The binder covered a surface built from two parts of its target, the UPF0102 protein BGO76_02070 from an unclassified Caedibacter. One was an N-terminal helix, basic at its start and more hydrophobic beyond an exposed tryptophan. The other was an adjacent pair of strands joined by a nonpolar turn. Every structure and binding effect described here was computed, and none of the binders was made or measured.

Target sequence: MQAERKGRWAERISRILLRLKGYQILATRYKTPVGEIDIIAKRRKILAIIEVKARSTQSLALESLGFSQQQRIQRAATWFLSKNPKLASLQVRFDIILVLPLRWNHLQNMWFIQNGD

Starting binder, a 93-residue minibinder: MEEDEEDRFIRLVAKNLVREFMEKLEGTENPRKFFRLFLDVIEEYSDNTNSEAGKKLRKKFKAEFEPKLDGLSKEEKKKFIRENIEEFLRILD

Here is the predicted structure of the unmutated complex.
């Protein structure tokens, strides 16, 4: 499928970009019975749960992440932490990386609204 | 030579990523790690586009320049890396 090359490319270069930014990649394409996460990475006290979207525009990329996908990502993150209790002290952050032809956006703390405490 | 939409997308994204490498090069405290990440970009690009120019540059970069880095100062390493980033950018243009 033509979209597979773009998606695979976007995911792989996002890992390179994250490493350039100082993140340690913990998992890629992390599959669970309740959902899948594109990239799990950490930097300092942050555990970043990252979805990668490769689209022609930012609006199309954001539209492609619906509520049901957000719920599956959130469940998969809970699953990951249950299997990696040593990471429980990290602050969980849900991010999206937008891979666009002319720009590159790492949107931190998206979608999964945290309580404003 | 005609370039399909997906190859164009991959090339333009690679071009932007490589420009970000250029911007960050002068500030890196670890040119060897920086260089290895840049090699990964070339490798991923070449694999996804079957670019002969990219494959040739990757081979040249690994064979001729990577061993050379061991004897260079941090600033000399950055100079060699910069030259190779510029060469790859020309391939992406």
């Amino acid at each position: 499928m033509q979209a597979e090359r773009k998606g695979r490319w976007a995911e792989r270069i996002s890992r390179i970009l994250l490493r350039l930014k100082g993140y340690q990649i913990l998992a890629t394409r992390y599959k669970t019975p309740v959902g899948e996460i594109d990239i799990i990475a950490k930097r300092r006290k942050i555990l970043a749960i990252i979805e990668v979207k490769a689209r022609s525009t930012q609006s199309l990329a954001l539209e492609s992440l619906g509520f049901s996908q957000q719920q599956r990502i959130q469940r998969a993150a809970t699953w990951f932490l249950s299997k990696n209790p040593k990471l429980a002290s990290l602050q969980v952050r849900f991010d999206i990386i937008l891979v666009l032809p002319l720009r590159w956006n790492h949107l931190q703390n998206m979608w999964f609204i945290q309580n404003g405490d | 030579m005609e370039e399909d939409e997906e190859d164009r997308f991959i090339r333009l994204v690679a071009k932007n990523l490589v420009r970000e490498f250029m911007e960050k090069l002068e500030g890196t405290e670890n040119p060897r790690k920086f260089f290895r990440l840049f090699l990964d970009v070339i490798e991923e690009y070449s694999d996804n586009t079957n670019s002969e120019a990219g494959k040739k540059l990757r081979k040249k970069f690994k064979a001729e320049f990577e061993p050379k880095l061991d004897g260079l100062s941090k600033e000399e390493k950055k100079k060699f890396i910069r030259e190779n980033i510029e060469e790859f950018l020309r391939i992406l243009d």

The binder's helix 1 ran from target R5 and K6, past W9 and the turn at P101 and L102, to L20. Its helix 2 lay along target W9, R12, I16, R19 and L20. Each mutant was built on the best design so far, the incumbent, and compared with it. Mutations always refer to binder residues.

The first mutant was V13->S/K33->Y. V13, in helix 1, had packed against target W9, V99 and W104, while K33, in helix 2, had no lasting contact. The pair brought a predicted gain and became the incumbent. S13 hydrogen-bonded to target W9, Y33 grazed target R19, and binder F9 reached target L100. A small hydroxyl may suit the tryptophan's ring NH better than valine does, but the credit could not be divided between the mutations.

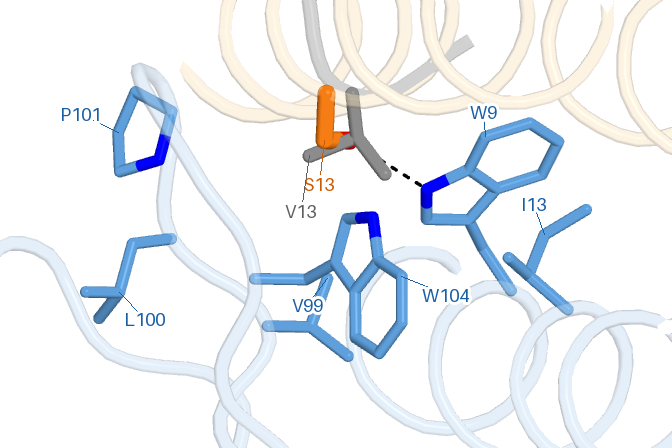
V13->S beside target W9, V99 and W104, with the old side chain gray, the new one orange and target residues blue. These views use one predicted model apiece and draw its polar contacts as dashes; the description keeps to bonds found in a majority of the models.

E44->A removed a helix 2 glutamate that lay against target W9 and R12 and formed a salt bridge with the latter. Predicted binding was essentially unchanged, so the incumbent stayed. Alanine still touched both residues, and binder E43 and D47 now paired with target R12. These acidic neighbours probably covered for the missing charge.

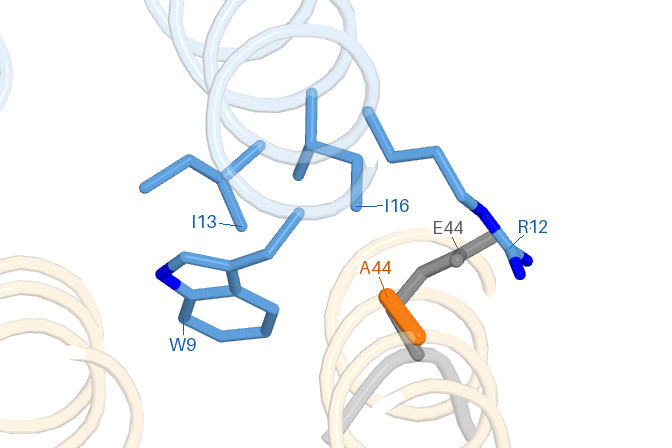
E44->A with target W9, R12, I13 and I16.

E6->N/A14->Q altered helix 1 twice. E6 had rested on target A3, R5 and K6, with a salt bridge to R5, and A14 had sat against target W9. The result was a large predicted loss. N6 touched only target Q2. Q14 still met target W9, but binder Y45 lost that ring, and binder N48 lost its hydrogen bond to target R8. The longer glutamine may have crowded the tryptophan, although either mutation could have contributed.

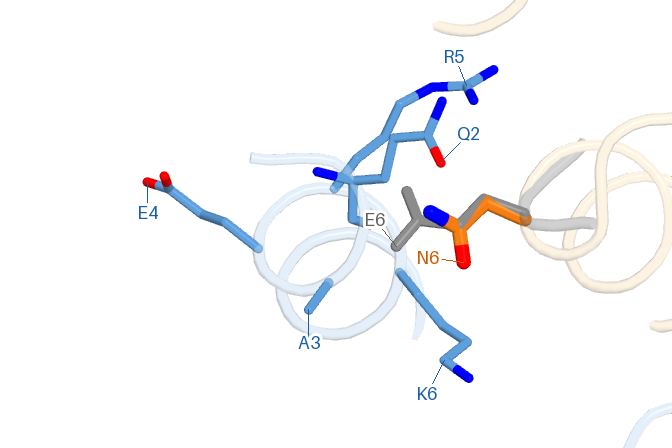
E6->N near target Q2, A3, R5 and K6.

In F9->W/N48->A, the phenylalanine had been nestled among target K6, W9, A54, R55, V99, L100 and P101. N48, in helix 2, had touched target W9 and hydrogen-bonded to target R8 and, through its own backbone, R5. The prediction hardly moved, and neither mutation was kept. The new tryptophan held all the old partners except R55, and A48 retained only the backbone bond. The pocket apparently had room for a larger aromatic ring.

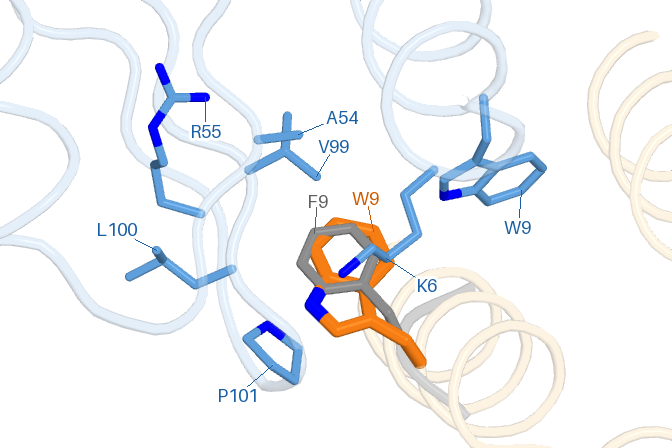
F9->W among target K6, W9, A54, V99 and P101.

F9->L/L12->D changed that same phenylalanine along with L12, which leaned on target P101. A predicted loss followed. Leucine no longer reached target W9, R55 or V99, while D12 remained against the proline. An underfilled pocket and a charge beside a nonpolar ring were both plausible costs, and this mutant did not separate them.

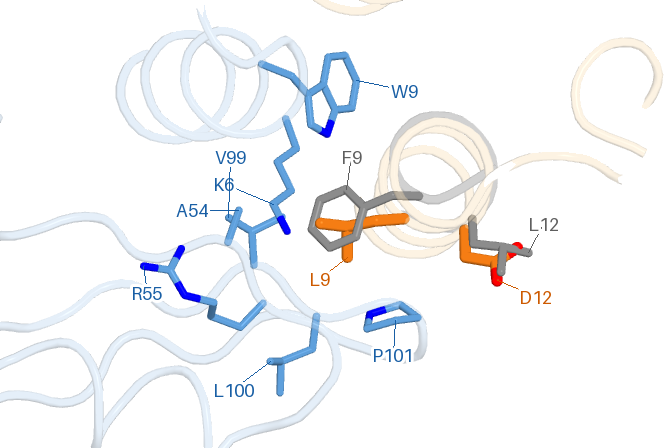
F9->L/L12->D with target W9, V99, L100 and P101.

E6->Q/N16->Q replaced the glutamate paired with target R5 and a helix 1 asparagine that touched target L102 and R103 and hydrogen-bonded to the backbone of P101 and L102. Neither a gain nor a loss was predicted, and the incumbent stood. Q6 exchanged the salt bridge for hydrogen bonds to the backbone of target R5 and K6. Q16 kept the packing without the hydrogen bonds, suggesting that those bonds were dispensable.

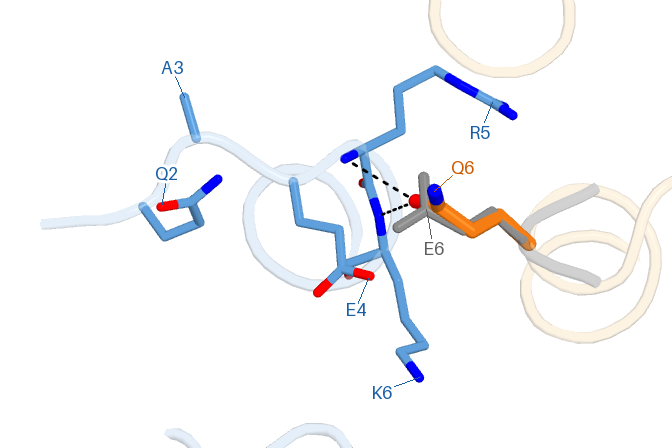
E6->Q alongside target E4, R5 and K6.

E6->D/N48->M shortened the acid facing target R5 and replaced the amide bonded to target R8. This mutant came out level with the incumbent in predicted binding and was set aside. D6 touched target R5 and K6 without a salt bridge. M48 kept the backbone bond and spread over target R8, W9 and R12, so added packing may have offset the lost polar contacts.

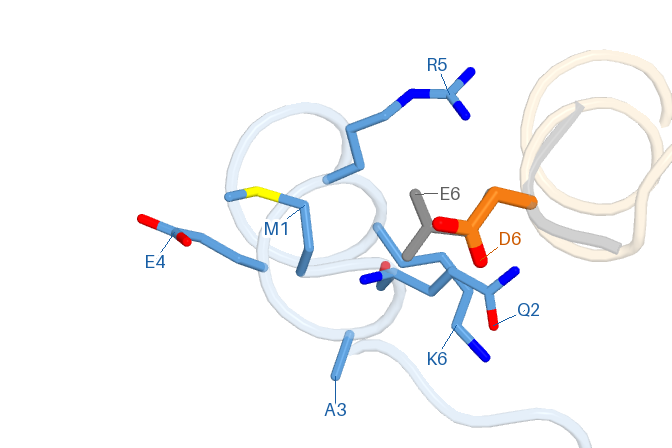
E6->D near target A3, R5 and K6.

D4->E/E44->W involved a loop aspartate salt-bridged to target R5 and the glutamate lying on target W9 and R12. The combination produced a predicted loss. E4 found no lasting partner, whereas W44 reached target I13 and hydrogen-bonded to the backbone of target W9. Elsewhere, binder D7 lost its salt bridge to target R5 and binder F9 left target A54. The bulky ring may have shifted the binder, though the loop mutation could also have been responsible.

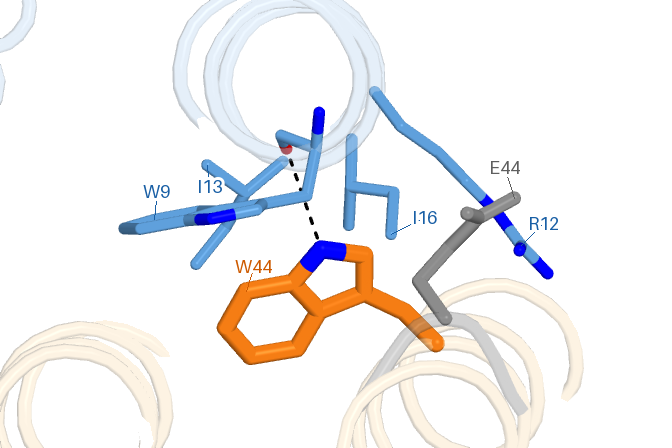
E44->W with target W9, R12 and I13.

E6->Q/N48->Q put glutamine in place of the residues that engaged target R5 by a salt bridge and target R8 by a hydrogen bond. The predicted effect was negligible, leaving the incumbent in place. Both interactions disappeared, but Q6 bonded to the backbone of target R5 and K6, and Q48 kept its own backbone bond and its contact with target W9. These positions seemed to accept several ways of meeting the basic end of the helix.

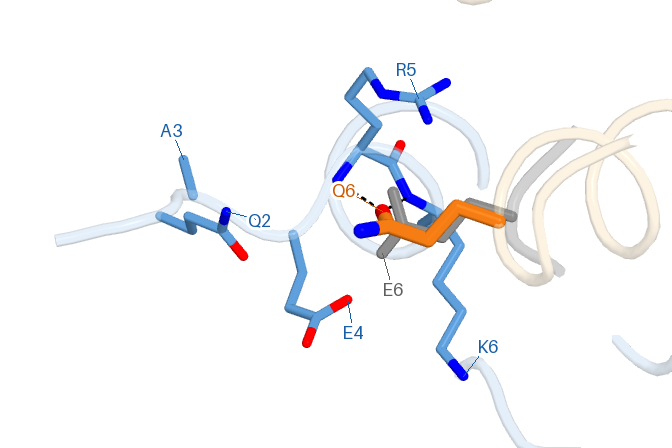
E6->Q against target R5 and K6.

A14->K/K24->M changed the alanine beside target W9 and a helix 1 lysine resting on target L20. Here the predicted loss was large. K14 still touched the tryptophan and M24 added target K21, but binder N16 lost its hydrogen bonds to the turn and binder L37 left target R19. As with glutamine, a long side chain at position 14 was the suspect, and lysine also brought positive charge toward an already basic helix.

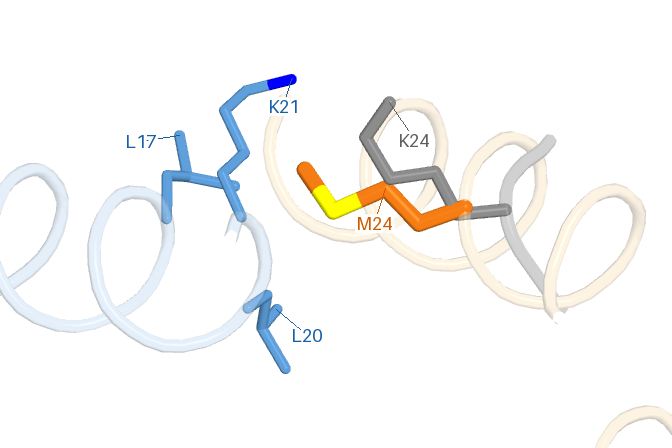
K24->M with target L17, L20 and K21.

E44->D shortened the side chain on target W9 and R12 by one methylene. That was enough for a predicted loss. Aspartate preserved the packing and the salt bridge, although binder D40 slipped off target I16. These contacts explained little, since alanine had been tolerated. Aspartate's poor helix propensity, or a charge held nearer the tryptophan, might have been the cost.

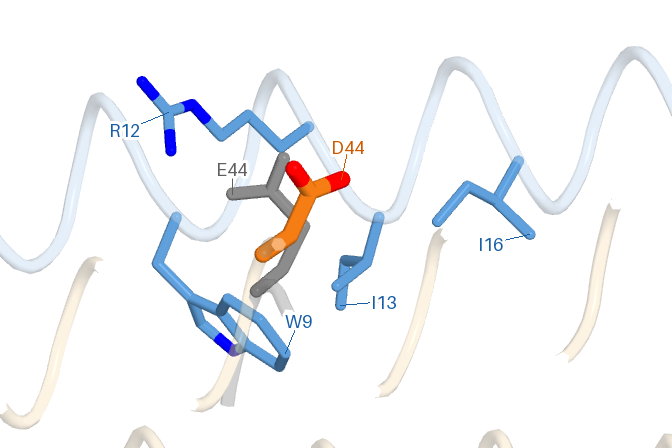
E44->D beside target W9 and R12.

A14->L enlarged the alanine against target W9, with no accompanying mutation. The models returned a predicted loss. Leucine touched only that same tryptophan, and binder F21 lost target I16. Polar, charged and hydrophobic replacements had now all appeared in losing mutants, which pointed to size as the problem at position 14.

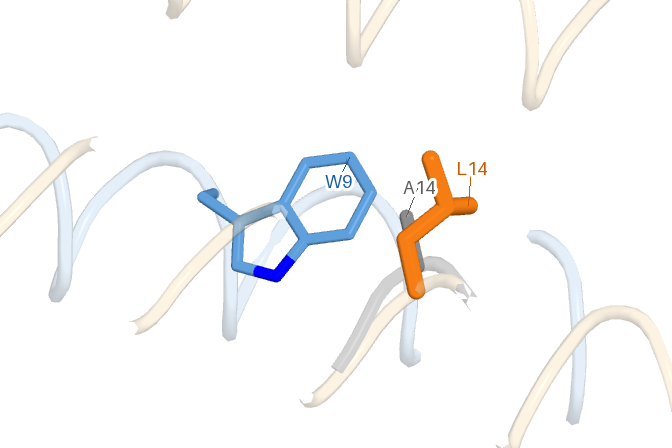
A14->L facing target W9.

Y33->F/E44->D took the hydroxyl from the tyrosine grazing target R19 and again shortened the glutamate paired with target R12. It amounted to a predicted loss. F33 settled against target R19 and D44 kept its salt bridge, but binder D40 once more left target I16, and binder N16 and N48 lost hydrogen bonds. Aspartate had been unfavorable alone, so the phenylalanine was not necessarily at fault.

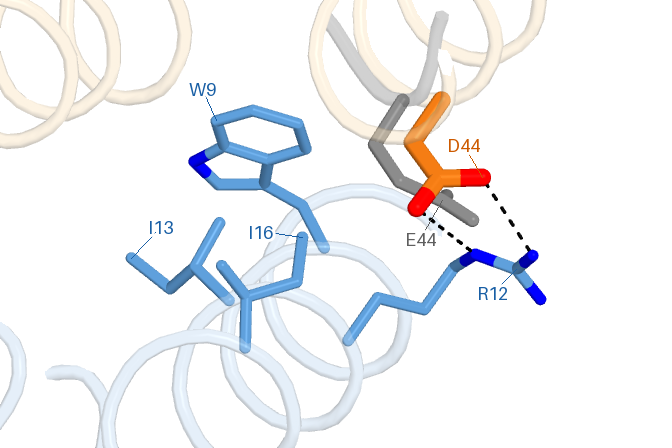
E44->D with target W9, R12 and I16.

L17->F/L37->F enlarged a leucine in each helix. Binder L17 had packed on target I13 and L17, and binder L37 on target I16, R19 and L20. The swap led to a predicted loss. Both rings kept those partners, yet binder F21 lost target I16 and binder K24 lost target L20. The added bulk probably held neighbouring side chains away from this hydrophobic patch.

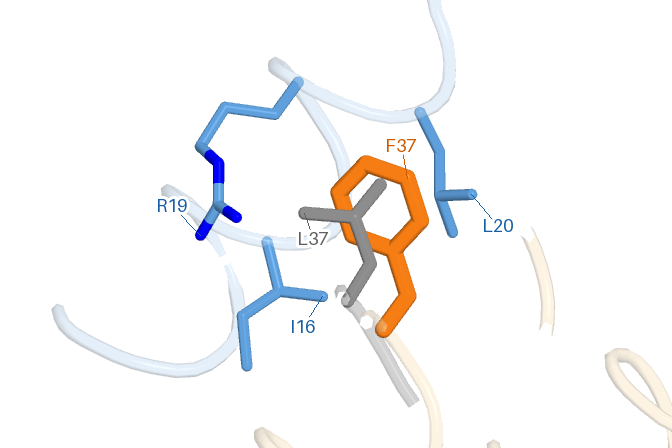
L37->F over target I16, R19 and L20.

L37->T/D40->L changed the leucine spanning target I16, R19 and L20 and a helix 2 aspartate touching target I16. The outcome was a predicted loss. T37 only brushed target I16, and L40 gained no partner beyond it. Threonine was likely too short to cover the patch, and it also favors helices less than leucine does, though its effect was not isolated.

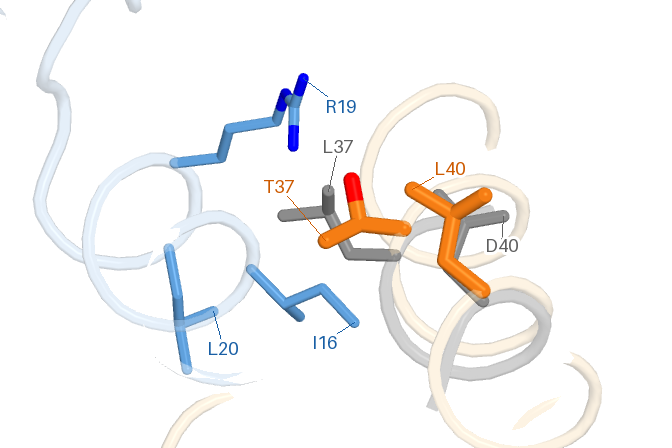
L37->T/D40->L with target I16, R19 and L20.

N16->P replaced the asparagine that touched target L102 and R103 and bonded to the backbone of the turn. A predicted gain made this mutant the new incumbent. Proline gave up those hydrogen bonds but packed on target L102, R103 and W104. Binder L12 also gained packing and a backbone-to-backbone hydrogen bond with target L102. Proline has no backbone NH to bond to the carbonyl four residues earlier, so it may have freed the L12 carbonyl for the target.

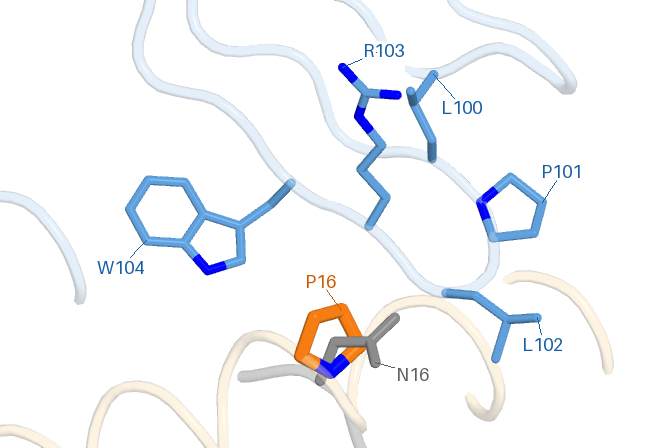
N16->P with target P101, L102, R103 and W104.

N48->M, made on this incumbent, replaced the asparagine that touched target W9 and bonded to target R5 and R8. Predicted binding stayed about the same, and methionine was not adopted. It kept the backbone bond to target R5 and traded the R8 hydrogen bond for packing on target R8 and R12. The one interaction shared by every residue tried here used the backbone, which may explain the tolerance.

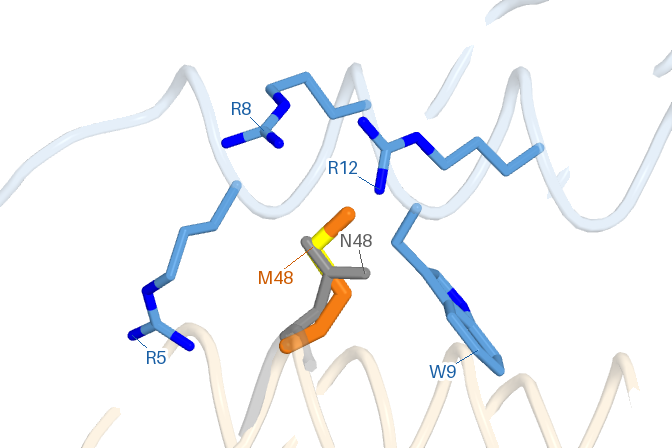
N48->M among target R5, R8, W9 and R12.

The best design was therefore V13->S/K33->Y/N16->P, which showed a large predicted gain over the starting binder and a confidently modelled interface.

Final binder: MEEDEEDRFIRLSAKPLVREFMEKLEGTENPRYFFRLFLDVIEEYSDNTNSEAGKKLRKKFKAEFEPKLDGLSKEEKKKFIRENIEEFLRILD

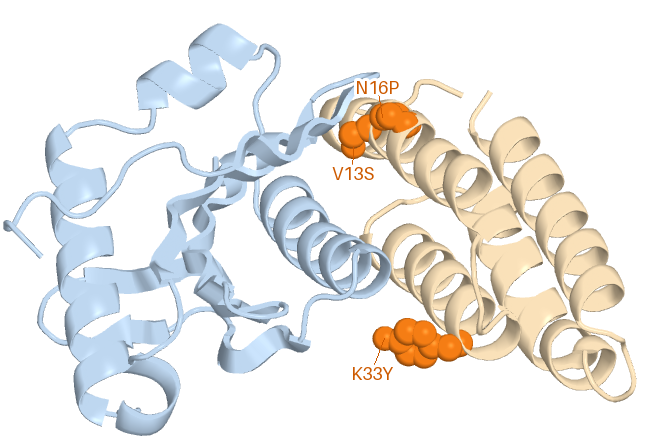
The whole final complex, with the target pale blue, the binder pale orange and side chains differing from the start as orange spheres.

The predictions favored a close fit around target W9, with alanine at binder position 14 and serine at 13, the latter tested only together with Y33. They favored an aromatic residue at 9 in the pocket by target V99 and P101, and leucine at 12 and proline at 16 against the turn at target L102. Leucines at binder 17 and 37 suited the patch running from target I13 to L20. Binder positions 6 and 48 accepted varied side chains, and 44 accepted glutamate or alanine.

The predictions argued against enlarging binder position 14 or placing aspartate at 44. With less certainty, because the mutations came in pairs, they also disfavored tryptophan at 44, phenylalanines at 17 and 37, smaller residues at 9 or 37, and a charge at 12. On this target, fit around the tryptophan, the turn and the hydrophobic patch appeared to matter more than keeping the salt bridges at binder positions 6 and 44.